An aspartate sits on one strand of our target, Superinfection exclusion protein, and in the starting model three residues of a nanobody meet it with hydrogen bonds. Keep that aspartate in mind as we rank a series of variants.

Here is the target: MKLRVWHIPQVPGKPFYISVNDIREAKKVMDILAAYDLFQLENNIKPDFCNTSGVQQWDEQRNEWYDWDIETEDDYFNNVDEYLENDEEIQKFSEELFSQLKGAVG

And here is the starting nanobody: EVQLVESGGGVVQPGGSLRLSCAASGFDFRKVTMSWVRQAPGKGPEWVSSILSSSSATYYADSVKGRFTISRDNSKNTLYLQMNSLRPEDTALYYCARELFSHDEGHPKSSQGTLVTVSS

Here is the predicted structure of the unmutated complex.
Amino acid sequence: MKLRVWHIPQVPGKPFYISVNDIREAKKVMDILAAYDLFQLENNIKPDFCNTSGVQQWDEQRNEWYDWDIETEDDYFNNVDEYLENDEEIQKFSEELFSQLKGAVG
Amino acid sequence: EVQLVESGGGVVQPGGSLRLSCAASGFDFRKVTMSWVRQAPGKGPEWVSSILSSSSATYYADSVKGRFTISRDNSKNTLYLQMNSLRPEDTALYYCARELFSHDEGHPKSSQGTLVTVSS
């Protein structure tokens, strides 16, 4: 299954795409890009930002990208953070990543 | 075949309200981020609002924030834009699009749009 992250550092704007192998990698990439936006703000590289991101998956039959989702026996998720909220390794990665930042977010 | 059909436009006085609809067909609406874009006479397109497929995240241009509300009903494959406190500068052709802003390769056929005129 093909997956990609899309990231818009300043809405509205052109998406930046990164191919990923799975949803855990997607989450790490999304966090890295978000952290880097905040790093740039905190270090006066850019004056502000209004970012957003998400994950798309490729439909082989229709030859098109659509938003990632997953349906389990009991649950449906279309938000990566909610799906991985109890993943301790991912949470630790994100905490360590953002720990270098002051955390001022507008 | 992918189709997007807008409706709900019309002529209103400043301060009035309108509710736009966009009926979608030919794709899995649940899995597509949707946007409203407007184009005033003689101007380029302007992004107005987007709603992610989850309906949990919405985004608005500064010029409409607090006055416009985007929503979607996945059971009806319909996107909505509630426009309150309308101003003459909101006069434009409004159309819905599949994604935050239209620059995608292979993007489905453009819709016709619905005209909103705020007369002063």

Every structure and every verdict on binding here comes from computation, with no experiment behind it. Residues are numbered sequentially along each chain, without an antibody numbering scheme.

The aspartate is target D67, and its binder partners are K31, T33 and S53. Alongside them, binder W47, L52 and L100 cover a nonpolar patch made of target W6, V11 and P12. We compare each candidate with the incumbent, the best design so far, and edits carry forward only when the candidate replaces it.

## Candidate 1: S56→D

Binder S56, which just grazes target N79, becomes aspartate. The calculation strongly disfavors this edit. No reliable pose emerges, so we can only infer a reason: a new negative charge may be unwelcome on a surface that already carries target D67 and D69.

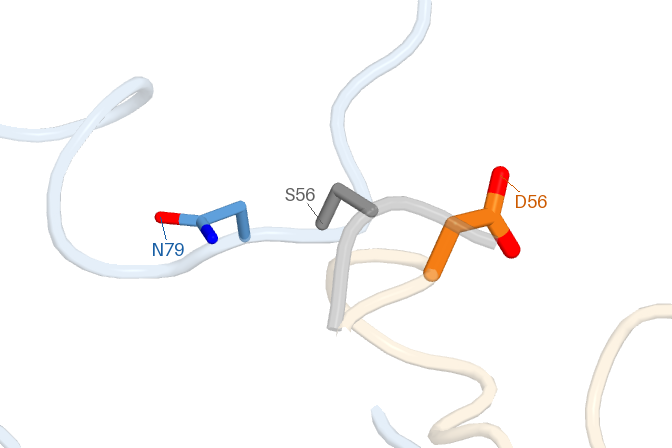
S56→D is laid onto the incumbent's pose, with the old side chain gray, the new one orange and target N79 blue. Dashes in these pictures mark polar contacts in a single prediction; the text goes by what most predictions agree on, which may be fewer bonds.

## Candidate 2: K31→R and S54→D

Binder K31 rests against target Y66 and D69, forms a salt bridge with D69 and pairs its backbone with that of D67. Binder S54 only brushes target N78. Together, K31→R and S54→D are heavily disfavored, and the nanobody cannot be placed with confidence. Arginine's broader tip or the added acid could be responsible.

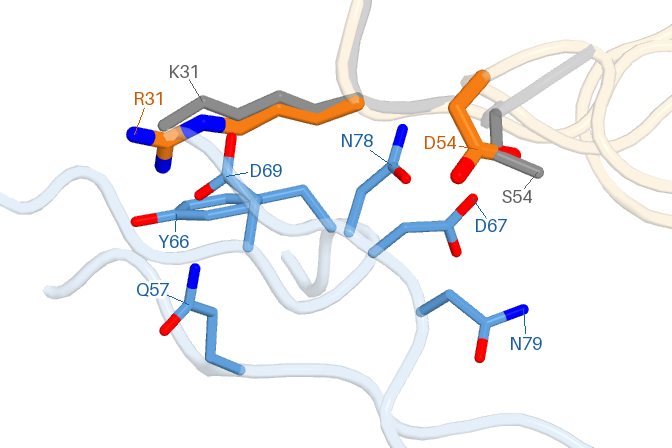
K31→R and S54→D are overlaid on the incumbent's pose near target Y66, D67, D69 and N78.

## Candidate 3: L52→I and Y59→T

L52→I reshapes a binder leucine lying on target W6, while Y59→T removes a ring that contacts and hydrogen-bonds to target T52. This candidate is disfavored by a wide margin. Its pose is uncertain, but both new side chains branch close to the backbone and may fall short of their partners.

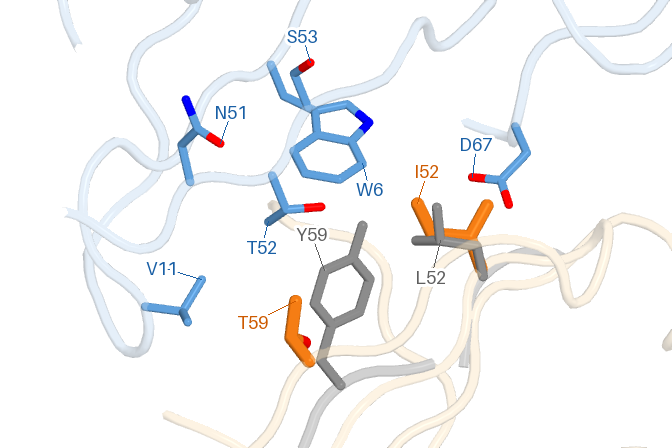
L52→I and Y59→T appear with target residues including W6, V11 and T52.

## Candidate 4: Y59→P and R98→W

Now Y59→P replaces that same partner of target T52, and R98→W replaces the binder's salt bridge partner for target E64. The calculation disfavors the pair and offers no dependable pose. Proline can disrupt a strand, and tryptophan cannot pair charges, so either may contribute.

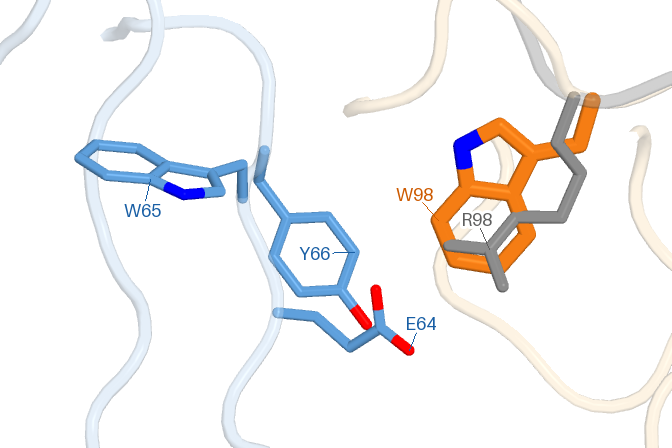
R98→W is shown beside target E64, W65 and Y66.

## Candidate 5: T33→N and L52→V

Binder T33 hydrogen-bonds to target D67 through both backbone and side chain. Here T33→N comes with L52→V, which shortens the leucine on target W6. The result is strongly disfavored. With no trustworthy pose to inspect, we can only suspect misplaced hydrogen bonds, thinner cover on the tryptophan, or both.

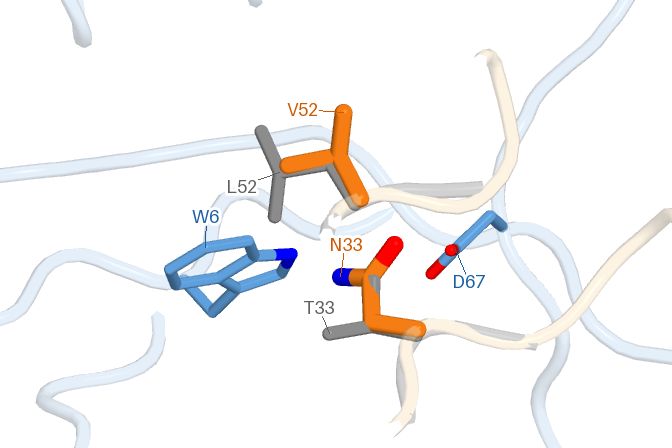
T33→N and L52→V are superimposed on the incumbent's pose with target W6 and D67.

## Candidate 6: E99→L

What about a binder residue with no consistent target contact? E99→L exchanges an acid for a nonpolar side chain, and the calculation disfavors it sharply. The pose becomes uncertain, and the contacts do not explain why. Perhaps the glutamate supports the shape of its own loop.

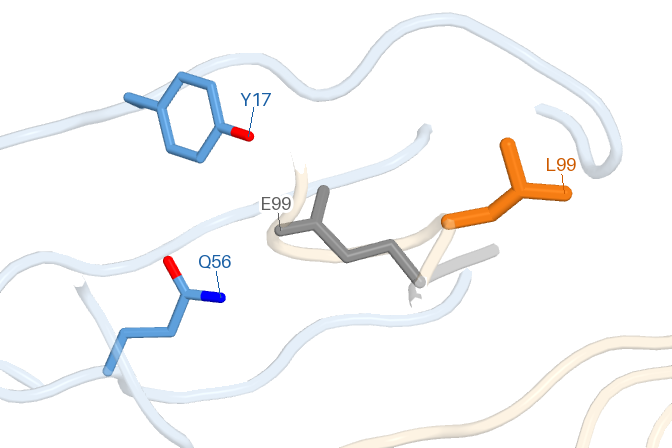
E99→L is laid onto the incumbent's pose near target Y17 and Q56.

## Candidate 7: S53→T

Binder S53 nestles against target D67 and hydrogen-bonds to it. S53→T keeps the hydroxyl and adds a methyl group. It is heavily disfavored, leaving no convincing pose. The likely lesson is that space beside the aspartate is too tight for a branch.

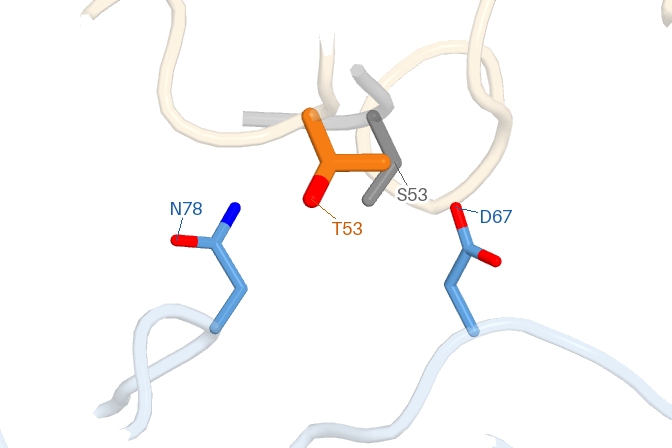
S53→T appears beside target D67 and N78.

## Candidate 8: S54→Y and L100→F

Two aromatic rings go in: S54→Y where the binder skims target N78, and L100→F where it leans on target W6. The calculation strongly disfavors the combination and settles on no clear pose. Crowding is plausible, though we cannot say at which position.

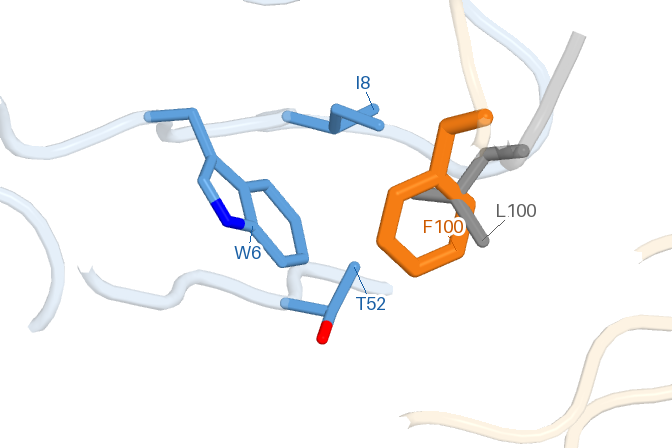
L100→F is overlaid on the incumbent's pose with target W6, I8 and T52.

## Candidate 9: R98→T and D104→I

R98→T removes the charge paired with target E64, and D104→I changes a binder residue with no lasting target contact. This pair is disfavored by a large margin. The placement is unreliable, and although losing the salt bridge is a reasonable explanation, the second edit may matter too.

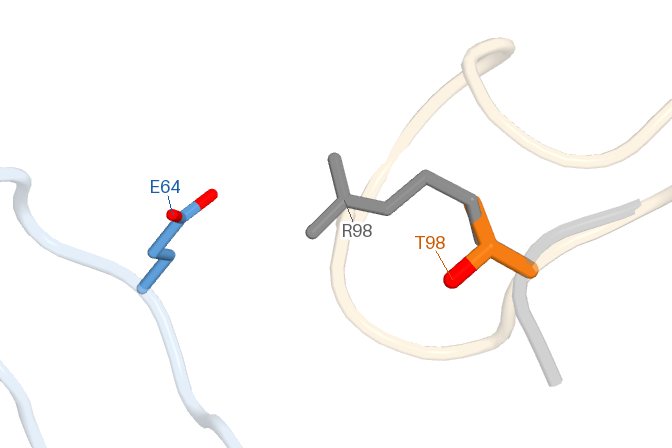
R98→T is superimposed on the incumbent's pose beside target E64.

## Candidate 10: S53→H and Y59→T

S53→H puts a ring where serine bonds to target D67, and Y59→T takes one away from target T52. The candidate is strongly disfavored, with no credible pose. Histidine may overfill the space that threonine already seemed to crowd, but we cannot separate that from the loss of tyrosine.

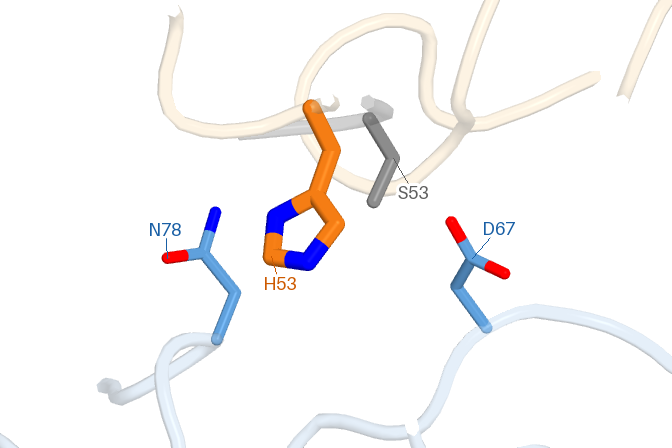
S53→H is drawn with target D67 and N78.

## Candidate 11: G26→Y

Binder G26 makes glancing contact with target R62, and G26→Y gives it a large side chain. The calculation is essentially indifferent, so the incumbent stays. Tyrosine also only grazes R62, suggesting that this position lies at the rim, with room to spare and little to gain.

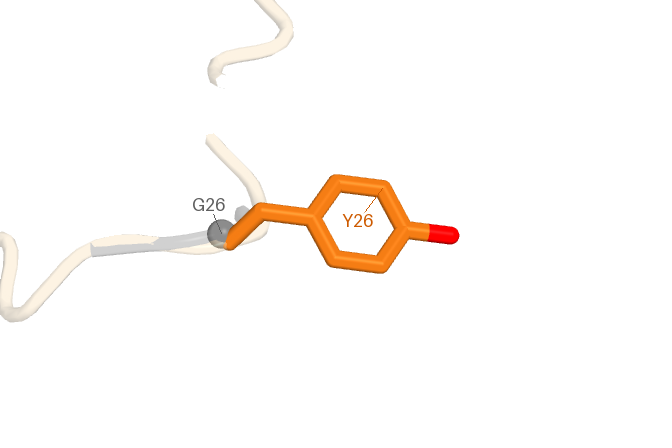
G26→Y is shown with no target residue close enough to draw.

## Candidate 12: V32→T and H103→E

V32→T adds a hydroxyl where the binder lightly touches target D67, while H103→E changes a residue with no regular target partner. The calculation strongly favors this candidate, and both edits pass into the new incumbent.

Binder T32 now brushes target Y66 as well as D67, and binder E103 still has no steady partner. Elsewhere, binder D28 settles against target Y66, and binder S54 against target N78. The benefit may therefore be indirect, through better seating of the loops, and neither edit can claim it alone.

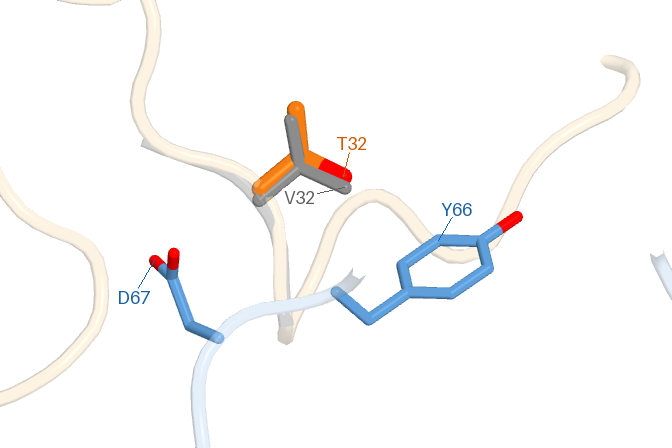
V32→T appears next to target Y66 and D67.

## Candidate 13: T33→R

T33→R offers target D67 a positive charge in place of the threonine that hydrogen-bonds to it. The edit is heavily disfavored. Arginine lies against target W6 instead of bonding to D67. Meanwhile, binder F101 loses its contacts with target W6 and T52, and binder L100 leaves target P15. The long side chain probably intrudes on its neighbors' nonpolar patch.

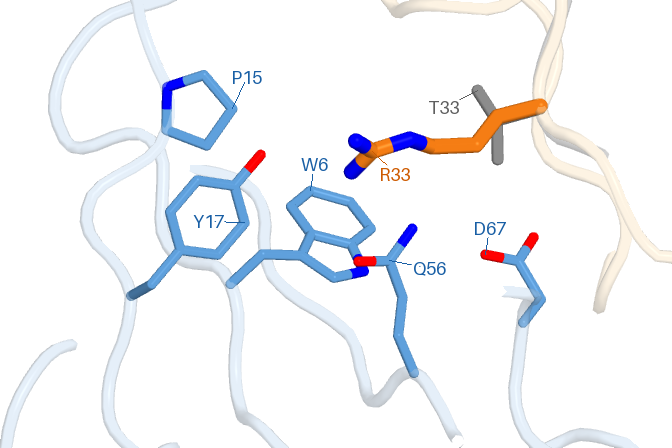
T33→R is shown among target W6, P15, Y17, Q56 and D67.

## Candidate 14: D28→I

Binder D28 rests on target Y66, and D28→I makes it nonpolar. This edit is favored by the calculation and joins the incumbent. Isoleucine contacts both target R62 and Y66, and a backbone hydrogen bond to Y66 appears. A hydrocarbon side chain likely suits the tyrosine ring and arginine's long stem better than a carboxylate, which is costly to take out of water.

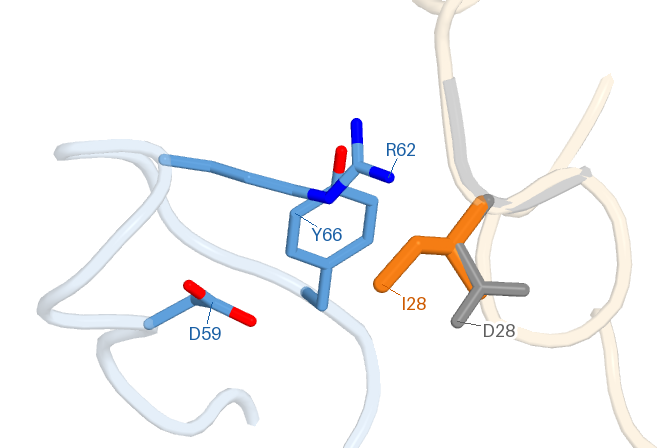
D28→I is drawn with target D59, R62 and Y66.

## Candidate 15: S56→G and Y59→W

S56→G trims the binder serine that grazes target N79, and Y59→W enlarges the ring on target T52. The calculation rates this about even, and neither edit is kept. Glycine has no steady contact, while tryptophan stays against T52 without the hydrogen bond. Binder S54 gains a backbone hydrogen bond to target N78. An aromatic ring may be enough at binder position 59, although gains and losses could also cancel.

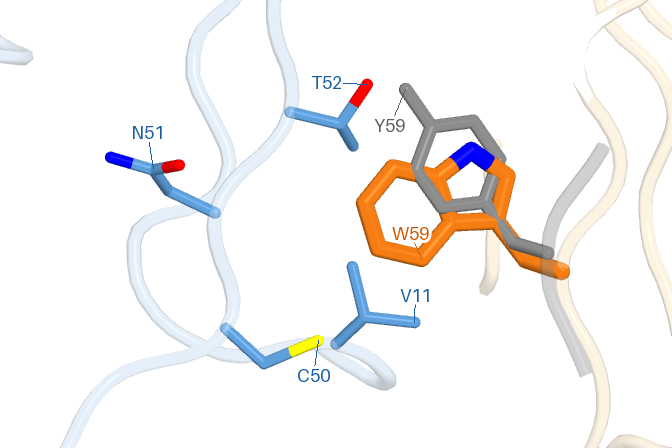
Y59→W appears with target V11, C50, N51 and T52.

## Candidate 16: F101→Y and S102→N

Binder F101 sits among target W6, I8, V11 and T52 and pairs its backbone with target G13, which binder S102 just touches. We apply F101→Y and S102→N, and the calculation disfavors them.

Tyrosine only skims target P12 and G13, and asparagine rests on target K14. Binder L100 trades target P15 for I8, and binder T33 loses its backbone bond to target D67. The largely nonpolar pocket may reject a hydroxyl, though that edit is not tested alone.

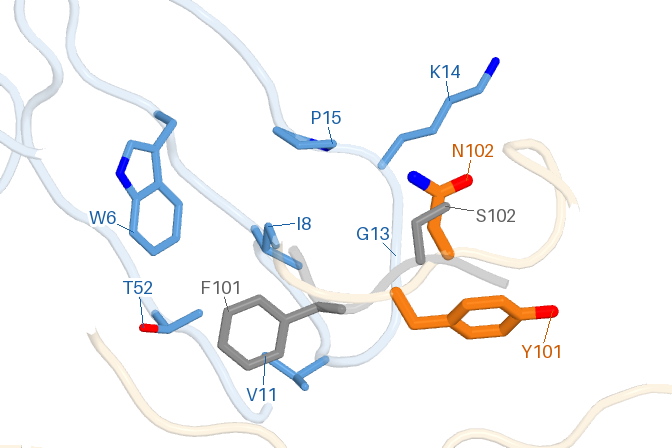
F101→Y and S102→N are shown with target residues including W6, I8, V11, G13 and K14.

## Candidate 17: T33→K

T33→K puts lysine in place of the threonine that hydrogen-bonds to target D67. It comes out disfavored. Lysine does form a salt bridge with D67 and lies on target W6, but the pose moves. Binder Y59 gains target V11, while binder L52 and L100 both lose W6, and L100 also loses target P15. A charge pair apparently does not repay the disturbed packing.

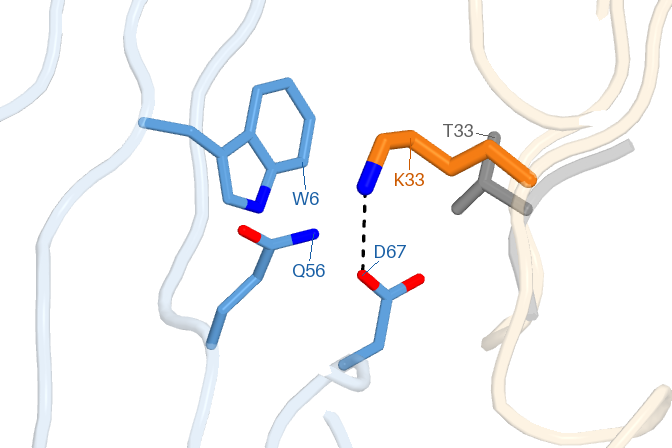
T33→K appears with target W6, Q56 and D67.

## Candidate 18: G26→H and S53→N

G26→H changes the binder glycine that brushes target R62, and S53→N enlarges the serine bonded to target D67. The calculation disfavors this pair by a wide margin. In the shifted pose, histidine has no steady contact, asparagine touches D67 without a hydrogen bond, and binder S54 leaves target N78. Our earlier single edits make position 53 the likelier cause, without proving it.

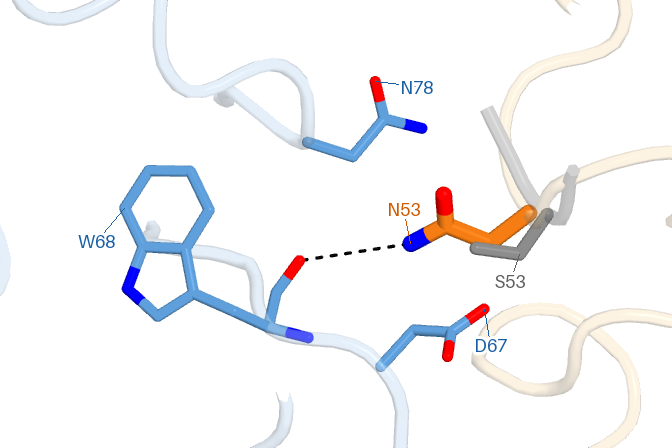
S53→N is drawn beside target D67, W68 and N78.

## Candidate 19: F101→N

F101→N swaps the binder ring held among target W6, I8, V11 and T52 for a small amide. The edit is disfavored by the calculation. Asparagine ends up outside the pocket, grazing target E64 and W65, and the nanobody shifts. Binder Y59 picks up target V11 and binder L100 gains a backbone bond to target Q56, but binder T33 loses its backbone bond to target D67 and binder S54 leaves target N78. Phenylalanine thus seems to help hold the whole pose in register.

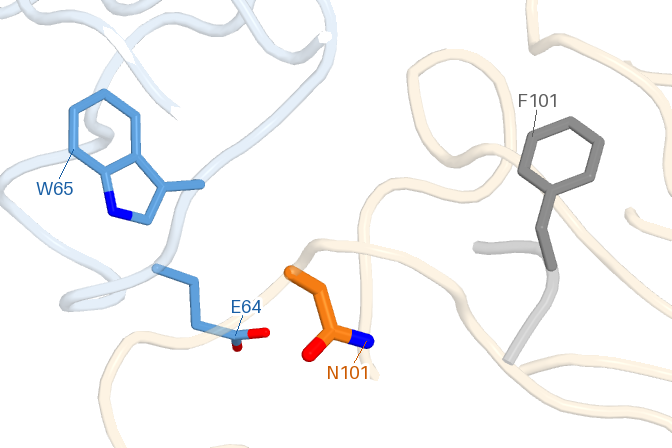
F101→N is shown near target E64 and W65, with the incumbent laid onto the new pose.

## What this target wants

The best design in the series is candidate 14, carrying D28→I, V32→T and H103→E. The calculation strongly favors it over the start, and its predicted interface is confident.

Here is its sequence: EVQLVESGGGVVQPGGSLRLSCAASGFIFRKTTMSWVRQAPGKGPEWVSSILSSSSATYYADSVKGRFTISRDNSKNTLYLQMNSLRPEDTALYYCARELFSEDEGHPKSSQGTLVTVSS

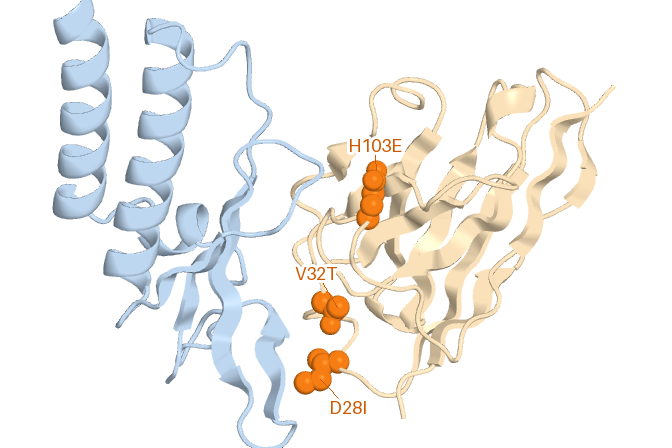
The final complex shows the target in pale blue and the binder in pale orange, with side chains that differ from the start as orange spheres.

Around target D67, the predictions favor small hydroxyl side chains at binder positions 33 and 53, beside the backbone pairing made by binder K31. On the nonpolar patch, they favor phenylalanine at binder position 101, supported by binder L52 and L100 on target W6, binder W47 on target V11 and P12, and an aromatic ring at binder position 59 on target T52.

Toward the edges, they favor nonpolar isoleucine at binder position 28 against target Y66, along with binder T32 and E103 taken as a pair. Positive charges meet the outer acids in the model, with binder R30 and K31 at target D69 and binder R98 at target E64.

For predicted binding, avoid enlarging binder S53, reaching for the central aspartate with a long cation at position 33, or making position 101 polar. Aspartate at binder position 56 and leucine at 99 are also disfavored, even though the residues they replace hardly meet the target.